Target, a DUF4357 domain-containing protein: MSENDWFVMRPQKAQAYGRPVGDGFLVRKGSTAMREGSPRVKRDREERDRLVRQGVLVPDTDPDLYRFSRDHLFGSSSVAGGIVKDGNCSGPQSWRRPTDRKTIKEVFR

Starting antibody Fv: VH: EVQLVESGGGLVQPDGSLRLSCAVSGYSSSDPNNINWIRQTPGKGLEWVASVSEDFITLYNPSVKGRITISRDGSKNTFYLQMNSLRAEDTAVYYCAKKLFSSSLGWKHVWGQGTLVTVSS VL: DIQLTQSPSSLSASVGDRVTITCRASKSVRVGSINLLNWYQQKPGRAPKLLIYAASYLASGVPSRFSGSGSGTDFTLTISSLQPEDFATYYCQQILGPTRTFGQGTKVEIK

Predicted starting complex, target first:
């Protein structure tokens, strides 16, 4: 498998591209993330809000979204996916490769 | 707080086998499921051996590929390093290390105390 | 594989000195804007401790006298005012390649 293969998540209006890099999970510049996901669960937005303060996440032209202003390396696909959907995320079961629609879990077992 | 303890080291003959364990305590279900194995020969530098990420990506140093297997139990409390066909150059202190996210500062690494493997004829 | 070469191999310095250690990679360790290079401190008889990740970010609990800089293939660890507790060996590590590699280490001795 090429290290250049991107996996995709599309929660609600957001669309994000990511791939395993080093020990973590890289999300590509230009990816979008939901400002507000499901309201029913208690959320820890501390990491998301830090990314906004740092300018990693900026307002998108769509008022429901943030946009990644640059590439960002997360510790895992689950943390990345949680930021993108603004909610709990099983990254290995959520990010999909466009070419064959396999999840990270299916590709790497 | 998360703590790691290696065990299973000892004296072994060439071509022998040994299984190292990395017991993780203080673990939260939200913490990443990664482990990294690093070794250090006496008087020498650090060498990466193998790793597994939360995303189930397993990597091996080419110098040990085919002889060493990293694994974990289903409870995520213990990680293993199975070492086969051991050679004198595998003599080292073996550390396990875990990468954690701090909500305040990002990355934090936790290391065990190390366990010594001696391969001697 | 990506080889890392540190300079110098060892050095002696006085308390209060500014110390710099360099790490050169045989290939770029940059992906996008991110440099996949860590710095570690190891004191005798102890496991290594992460000082710097992603070339320039301080790890939790690391004193601000430590800093990292550089991009691509050339990186520097700086100790702005050396303290007695900074006697240690320092390692860089790249994690871009499938084979993670460490530099050979730099021993810092305090006079």
């Amino acid at each position: 498998m090429s290290e250049n293969d991107w996996f995709v998540m599309r929660p609600q209006k957001a669309q994000a591209y990511g791939r395993p890099v080093g020990d973590g999970f890289l999300v590509r510049k230009g990816s979008t993330a939901m400002r507000e996901g499901s309201p029913r669960v208690k959320r820890d937005r501390e990491e998301r809000d830090r990314l906004v303060r740092q300018g990693v996440l900026v307002p998108d032209t769509d008022p429901d979204l943030y946009r990644f202003s640059r590439d960002h390396l997360f510790g895992s696909s689950s943390v990345a996916g949680g930021i993108v959907k603004d909610g709990n995320c099983s990254g290995p079961q959520s990010w999909r490769r466009p070419t064959d629609r396999k999840t990270i879990k299916e590709v790497f077992r | 707080e998360v703590q790691l303890v290696e065990s299973g080291g000892g004296l072994v003959q060439p071509d022998g086998s040994l299984r190292l364990s990395c017991a993780v305590s203080g673990y939260s279900s939200s913490d990443p499921n990664n482990i990294n194995w690093i070794r250090q020969t006496p008087g020498k530098g650090l060498e990466w051996v193998a790793s597994v990420s939360e995303d189930f990506i397993t990597l091996y140093n080419p110098s040990v590929k085919g002889r060493i297997t990293i694994s974990r139990d289903g409870s995520k409390n213990t990680f293993y390093l199975q070492m086969n066909s051991l050679r004198a150059e595998d003599t080292a202190v073996y550390y396990c290390a875990k990468k954690l996210f701090s909500s305040s500062l990002g990355w934090k690494h936790v290391w065990g105390q190390g366990t010594l493997v001696t391969v001697s004829s | 594989d990506i080889q890392l070469t540190q300079s110098p191999s060892s050095l002696s310095a006085s308390v209060g000195d500014r110390v710099t250690i360099t790490c050169r990679a045989s290939k770029s360790v940059r992906v996008g804007s991110i440099n996949l290079l860590n710095w570690y401190q190891q004191k005798p008889g102890r496991a290594p401790k992460l000082l710097i990740y992603a070339a320039s970010y301080l790890a939790s609990g690391v004193p601000s006298r430590f800093s990292g800089s550089g991009s691509g293939t050339d990186f520097t660890l700086t100790i702005s005012s050396l303290q007695p507790e900074d006697f240690a060996t320092y390692y860089c590590q790249q994690i871009l390649g499938p084979t993670r590699t460490f530099g050979q280490g730099t021993k810092v001795e305090i006079k």

The site centers on target strands bearing V21, L26 and L73, with adjoining loops at G22–D23 and G75–S76. Helical residues, including S77, P92, I104 and F108, complete it.

Antibody residues are marked VH or VL, and unmarked residues belong to the target. Numbering runs sequentially along each chain rather than following an antibody scheme. All structures and outcomes here are computed, not measured.

## Variant 1

VH F56 rests against P92 and K105, the VH S103 backbone hydrogen-bonds to R50, and VL V31 touches V21. What follows from changing VH F to H at position 56, VH S to D at position 103 and VL V to I at position 31?

Prediction: The combination is neutral in silico, and the starting design remains the current lead. VL I31 adds L26, but VH H56 only grazes the target and VH D103 sits near the like-charged E47. Gains and losses may cancel.

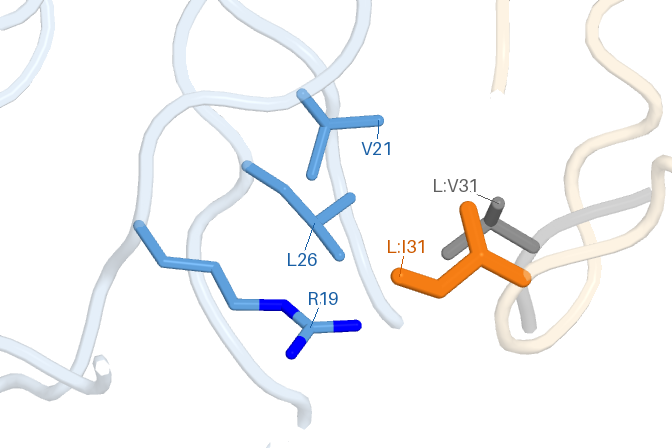
VL V to I at position 31, with the old side chain gray, the new one orange, and target R19, V21 and L26 blue. Here and below, any dashes link polar atoms that lie close in one sampled model; the text follows the consensus of the predictions, so the two can differ.

## Variant 2

VH D55 hydrogen-bonds to S77 and touches I104. How does VH D to F at position 55 fare?

Prediction: The calculation has no clear preference, so aspartate stays. The ring contacts P20, F25, S77, I104 and F108, and this nonpolar packing may offset the lost hydrogen bond.

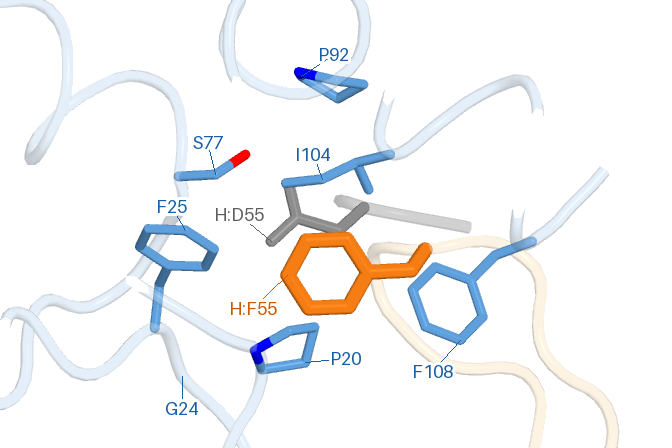
VH D to F at position 55, with P20, F25, S77, I104 and F108.

## Variant 3

VH I57 lies against P20 and F108, while VL I95 just brushes G22 and D23. What is the effect of VH I to A at position 57 with VL I to L at position 95?

Prediction: This variant far outperforms the start in silico and becomes the current lead. VH A57 makes little contact, VL L95 settles against D23, and VH E54 gains P92 and a hydrogen bond to the S78 backbone. Less bulk may let CDR-H2 seat better, though either change could be responsible.

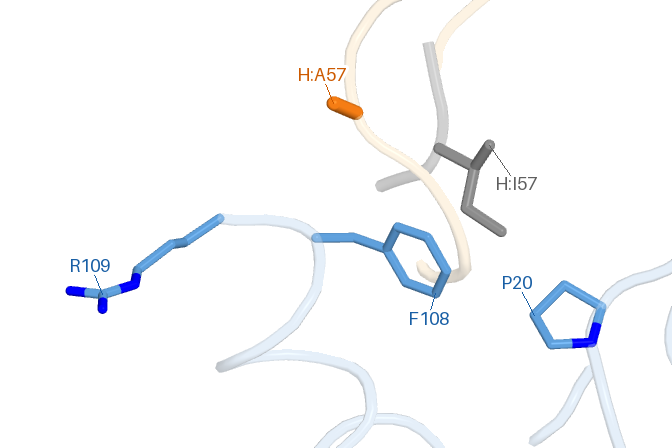
VH I to A at position 57, with P20, F108 and R109.

## Variant 4

In the current lead, VH F101 of CDR-H3 rests on G75. What does VH F to L at position 101 do?

Prediction: The change is favored by the calculation and carried forward. Leucine touches both G75 and V79, VH K99 gains a hydrogen bond to the G75 backbone, and VH P32 meets S76. The smaller side chain probably lets its neighbors approach this target loop.

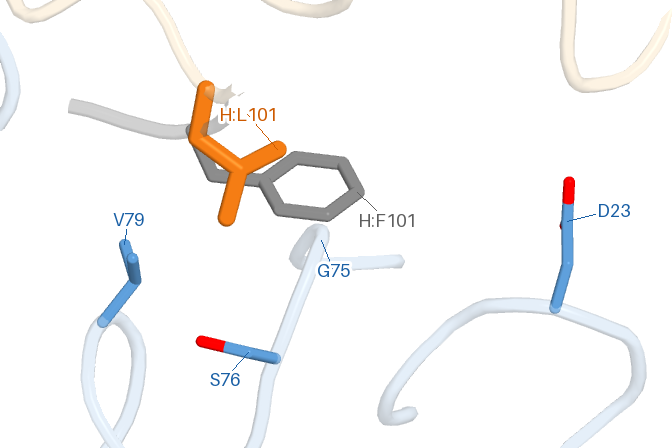
VH F to L at position 101, with G75, S76 and V79.

## Variant 5

VH L101 touches G75 and V79, VL L36 touches V21 and G22, and VL P98 has no consistent partner. What comes of VH L to T at position 101, VL L to M at position 36 and VL P to L at position 98?

Prediction: The set is predicted to be beneficial, and all three changes join the current lead. VH T101 keeps G75, VL M36 spans V21 and L73, and VL L98 reaches E3. Broader VL packing may explain the gain, but no change is isolated.

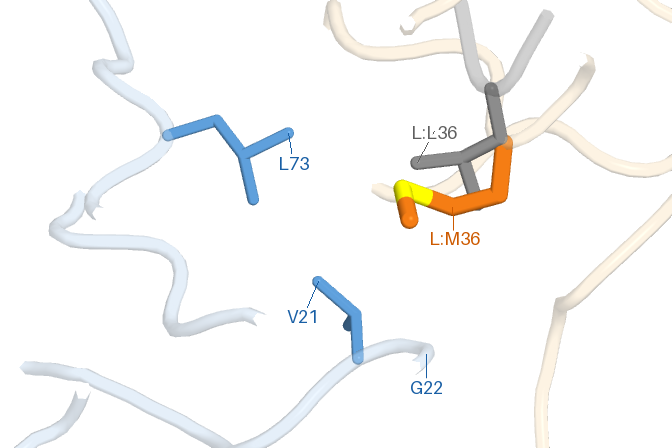
VL L to M at position 36, with V21, G22 and L73.

## Variant 6

VH K99 forms a salt bridge with D23 and hydrogen-bonds to the backbones of D23 and G75. How does VH K to R at position 99 compare?

Prediction: It is neutral in silico, and lysine stays. Arginine keeps both hydrogen bonds, while the D23 salt bridge passes to VL R100. Either cationic donor seems to suit these backbone carbonyls.

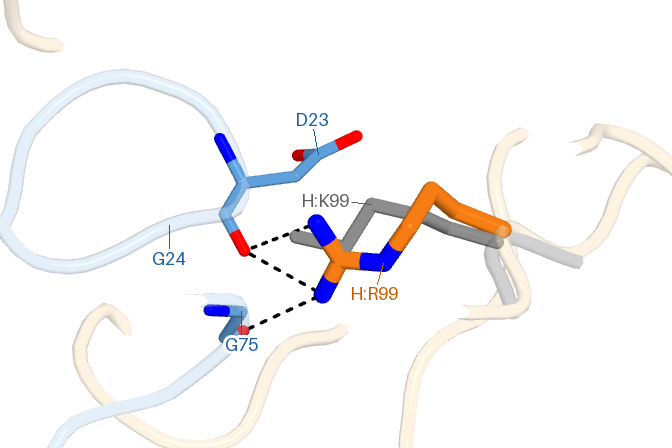
VH K to R at position 99, with D23, G24 and G75.

## Variant 7

VL S33, in CDR-L1, hydrogen-bonds to D71 through both backbone and side chain. What happens with VL S to K at position 33?

Prediction: The variant underperforms the current lead in silico and is dropped. Lysine keeps the backbone bond but forms no salt bridge with D71. Losing the hydroxyl's hydrogen bond is the likely cost.

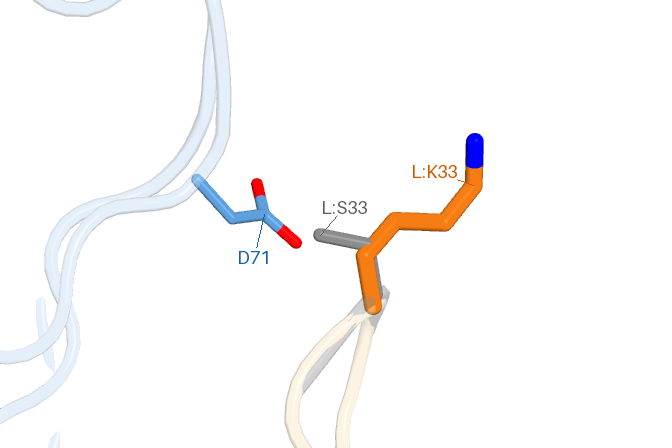
VL S to K at position 33, with D71.

## Variant 8

VL M36 touches V21 and L73, VL L95 makes a backbone-to-backbone hydrogen bond with G22, and VL L98 meets E3. What if VL changes M to L at position 36, L to I at position 95 and L to P at position 98?

Prediction: This return to the starting VL is strongly disfavored by the calculation and is not kept. VL L36 misses L73, VL P98 misses E3, and VL I95 touches G22 and D23 without the hydrogen bond. The earlier VL changes appear to matter as a group.

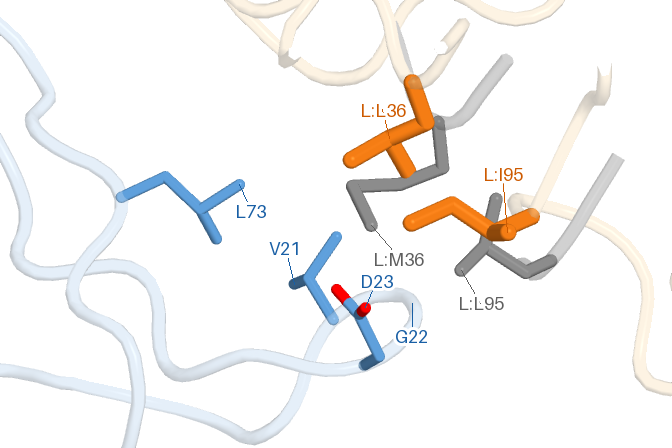
VL M to L at position 36 and L to I at position 95, with V21, G22, D23 and L73.

## Variant 9

VH D55 hydrogen-bonds to the side chain and backbone of S77 and touches P20 and I104, while VH A57 grazes F108. What results from VH D to S at position 55 with VH A to V at position 57?

Prediction: The pair is predicted to be strongly deleterious, so the current lead stands. VH V57 presses on F108, but VH S55 loses the S77 bonds and VH F56 leaves P20, V21 and F108. Lost anchoring, added bulk or both may unseat CDR-H2.

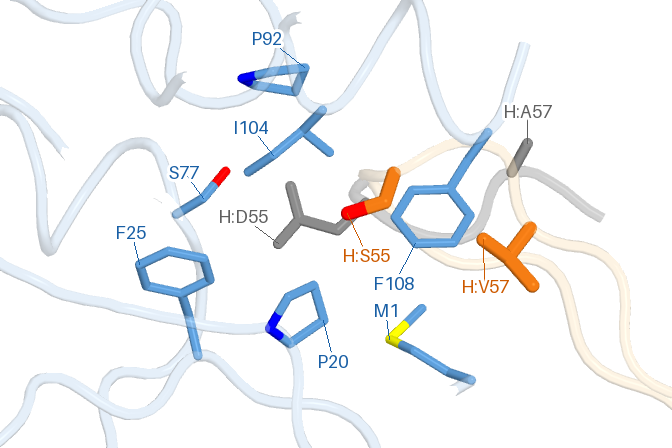
VH D to S at position 55 and A to V at position 57, with P20, S77, I104 and F108.

## Variant 10

VH W107, in CDR-H3, lies across L73, F74 and G75. What does VH W to R at position 107 bring?

Prediction: The calculation disfavors it, and tryptophan stays. Arginine finds no lasting contact, and VH K99 loses its salt bridge with D23. A flexible, charged chain seems a poor substitute for the flat ring.

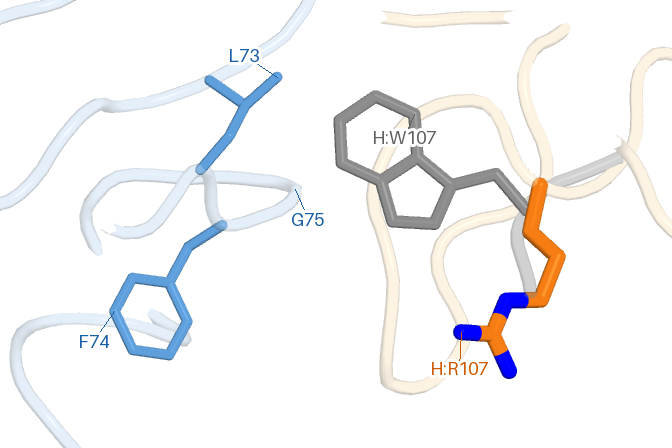
VH W to R at position 107, with L73, F74 and G75.

## Variant 11

Given the same contacts with L73, F74 and G75, how does VH W to I at position 107 fare?

Prediction: It also underperforms in silico and is set aside. Isoleucine does not stay in touch with the target, suggesting that the position needs reach as well as hydrophobicity.

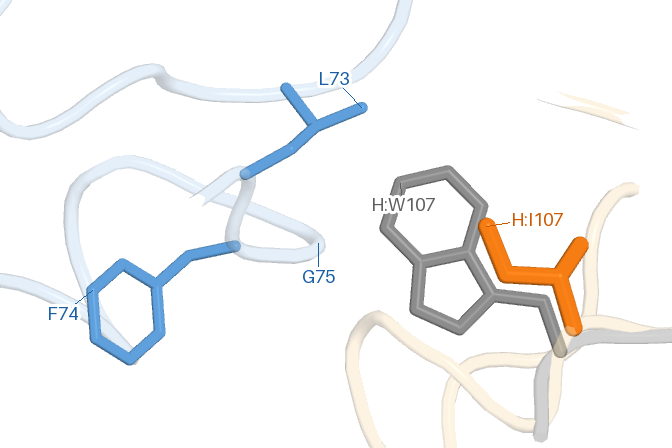
VH W to I at position 107, with L73, F74 and G75.

## Variant 12

VL M36 contacts V21 and L73, and VL R100 hydrogen-bonds to the G22 backbone. What follows from VL M to W at position 36 with VL R to S at position 100?

Prediction: The variant underperforms by a wide margin in silico and is discarded. VL W36 adds G22 and G24, but VL S100 loses hold of the target and VL L98 leaves E3. The missing arginine, crowding by tryptophan or both could be responsible.

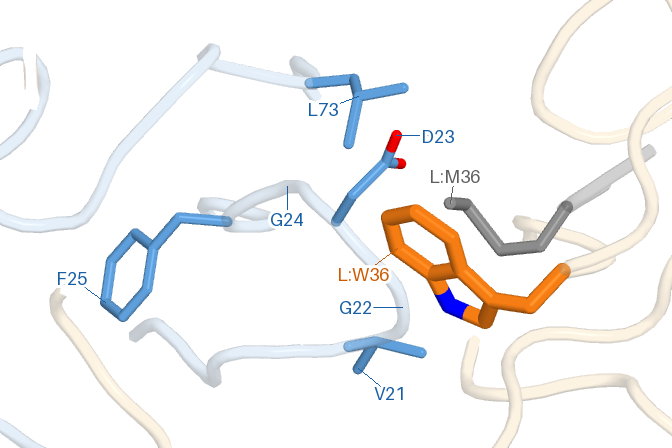
VL M to W at position 36, with V21, G22, G24 and L73.

## Variant 13

VL L95, in CDR-L3, rests on G22 and pairs with its backbone. What is the effect of VL L to M at position 95?

Prediction: The change is predicted to be neutral, and leucine is retained. Methionine preserves the backbone bond and adds contact with D23. Both residues lack isoleucine's branch near the backbone, which may help that pairing.

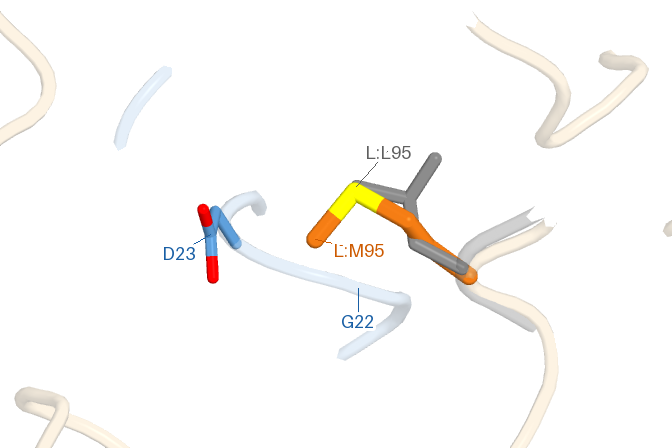
VL L to M at position 95, with G22 and D23.

## Variant 14

VH E54 hydrogen-bonds to S77 and S78 and touches P92. What happens with VH E to L at position 54?

Prediction: The calculation strongly disfavors it, leaving the current lead in place. Leucine only skims P92 and I104. Its side chain cannot accept hydrogen bonds from the serines, which probably explains the drop.

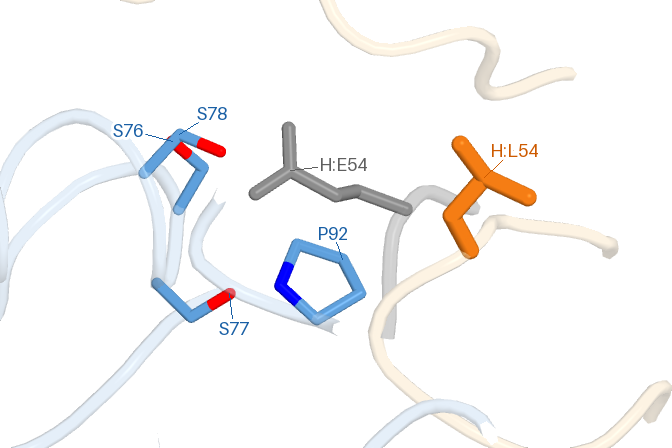
VH E to L at position 54, with S76, S77, S78 and P92.

## Variant 15

VH K99 pairs with the charge of D23 and bonds to the D23 and G75 backbones. How does VH K to Y at position 99 compare?

Prediction: It is predicted to be deleterious and is not adopted. Tyrosine touches D23 and keeps the G75 bond, but loses the salt bridge and the D23 backbone bond. Since arginine is tolerated, a cationic donor seems preferred.

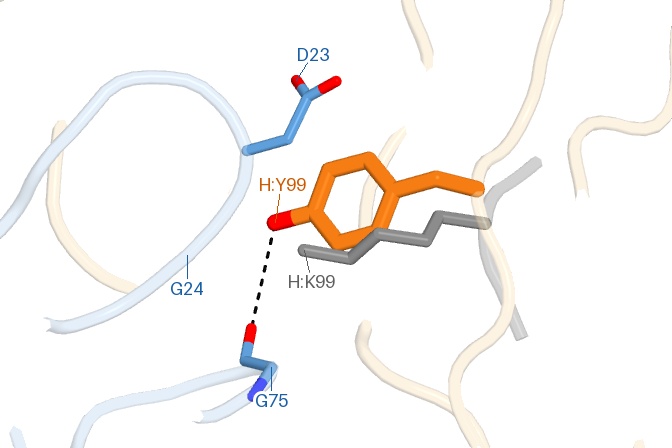
VH K to Y at position 99, with D23, G24 and G75.

## Variant 16

VH A57 grazes F108, while VL S33 sits against D71 and bonds to it. What comes of VH A to V at position 57 with VL S to T at position 33?

Prediction: The pair underperforms in silico, and neither change is kept. VH V57 still only grazes F108, and VL T33 retains the hydrogen bonds but not the packing. VH D55 also loses I104, yet these small shifts do not clearly explain the result.

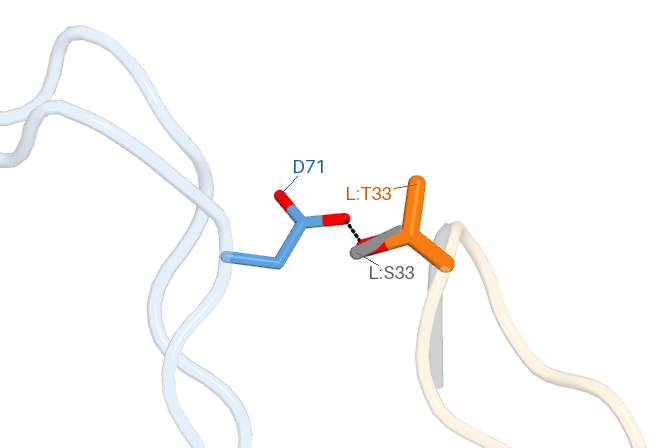
VL S to T at position 33, with D71.

## Variant 17

VH D55 bonds to S77, VH A57 brushes F108, and VL V31 touches R19, V21 and L26. What results from VH D to T at position 55, VH A to R at position 57 and VL V to F at position 31?

Prediction: The set is strongly disfavored by the calculation and dropped. VH R57 gains a salt bridge with E3 and leans on F108, but VH T55 loses the S77 bonds and VL F31 loses L26. The antibody shifts on the target, and VH E54 lets go of S78. These losses likely outweigh the new charge pair.

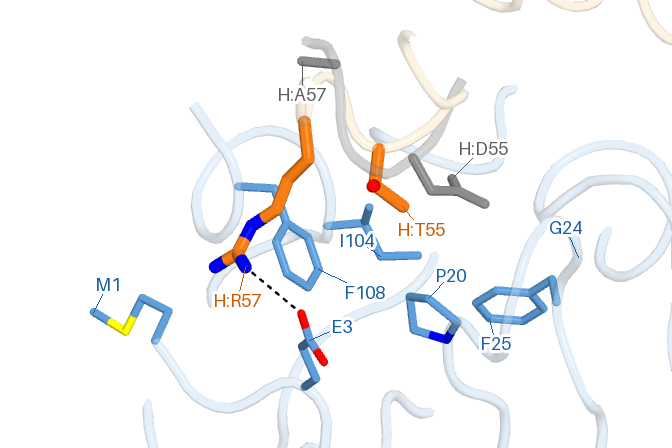
VH D to T at position 55 and A to R at position 57, with E3, P20, I104 and F108.

## The resulting design

Variant 5 is the best design overall and far outperforms the start in silico. Its new residues are VH A57, VH T101, VL M36, VL L95 and VL L98, and its interface is predicted with confidence.

Final sequence: VH: EVQLVESGGGLVQPDGSLRLSCAVSGYSSSDPNNINWIRQTPGKGLEWVASVSEDFATLYNPSVKGRITISRDGSKNTFYLQMNSLRAEDTAVYYCAKKLTSSSLGWKHVWGQGTLVTVSS VL: DIQLTQSPSSLSASVGDRVTITCRASKSVRVGSINMLNWYQQKPGRAPKLLIYAASYLASGVPSRFSGSGSGTDFTLTISSLQPEDFATYYCQQLLGLTRTFGQGTKVEIK

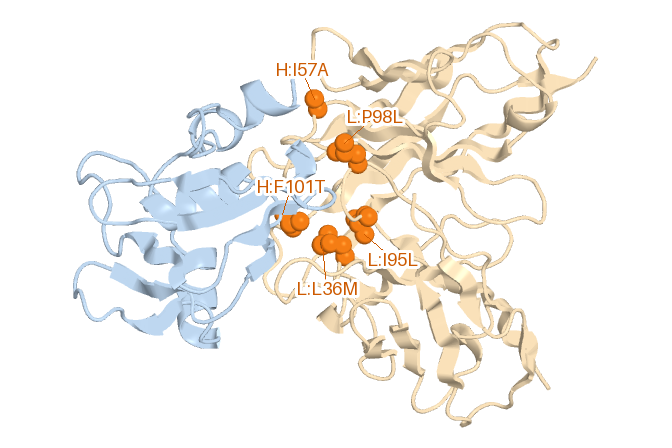
The final complex, with the target pale blue, the antibody pale orange and the side chains that differ from the start as orange spheres.

The predictions favor well-placed polar anchors: a carboxylate at VH 54 for S77 and S78, lysine or arginine at VH 99 for D23 and G75, and serine at VL 33 for D71. VH D55 also bonds to S77, although phenylalanine does about as well there in the starting design. G22 is held by VL R100 and by the backbone of leucine or methionine at VL 95.

Around these anchors, the predictions favor tryptophan at VH 107 across L73 to G75, and a residue smaller than phenylalanine at VH 101. VH F56 covers P20 and F108, while nonpolar VL V31, VL I34 and VL M36 cover the patch of V21, L26 and L73. Support for alanine at VH 57, methionine at VL 36 and leucine at VL 98 comes only from combined changes.

The calculation argues against replacing VH W107 with side chains that lose its packing, and against giving up the hydrogen bonds at VH 54, VH 99 or VL 33. It also disfavors every combination that enlarges VH A57, even one that adds a salt bridge.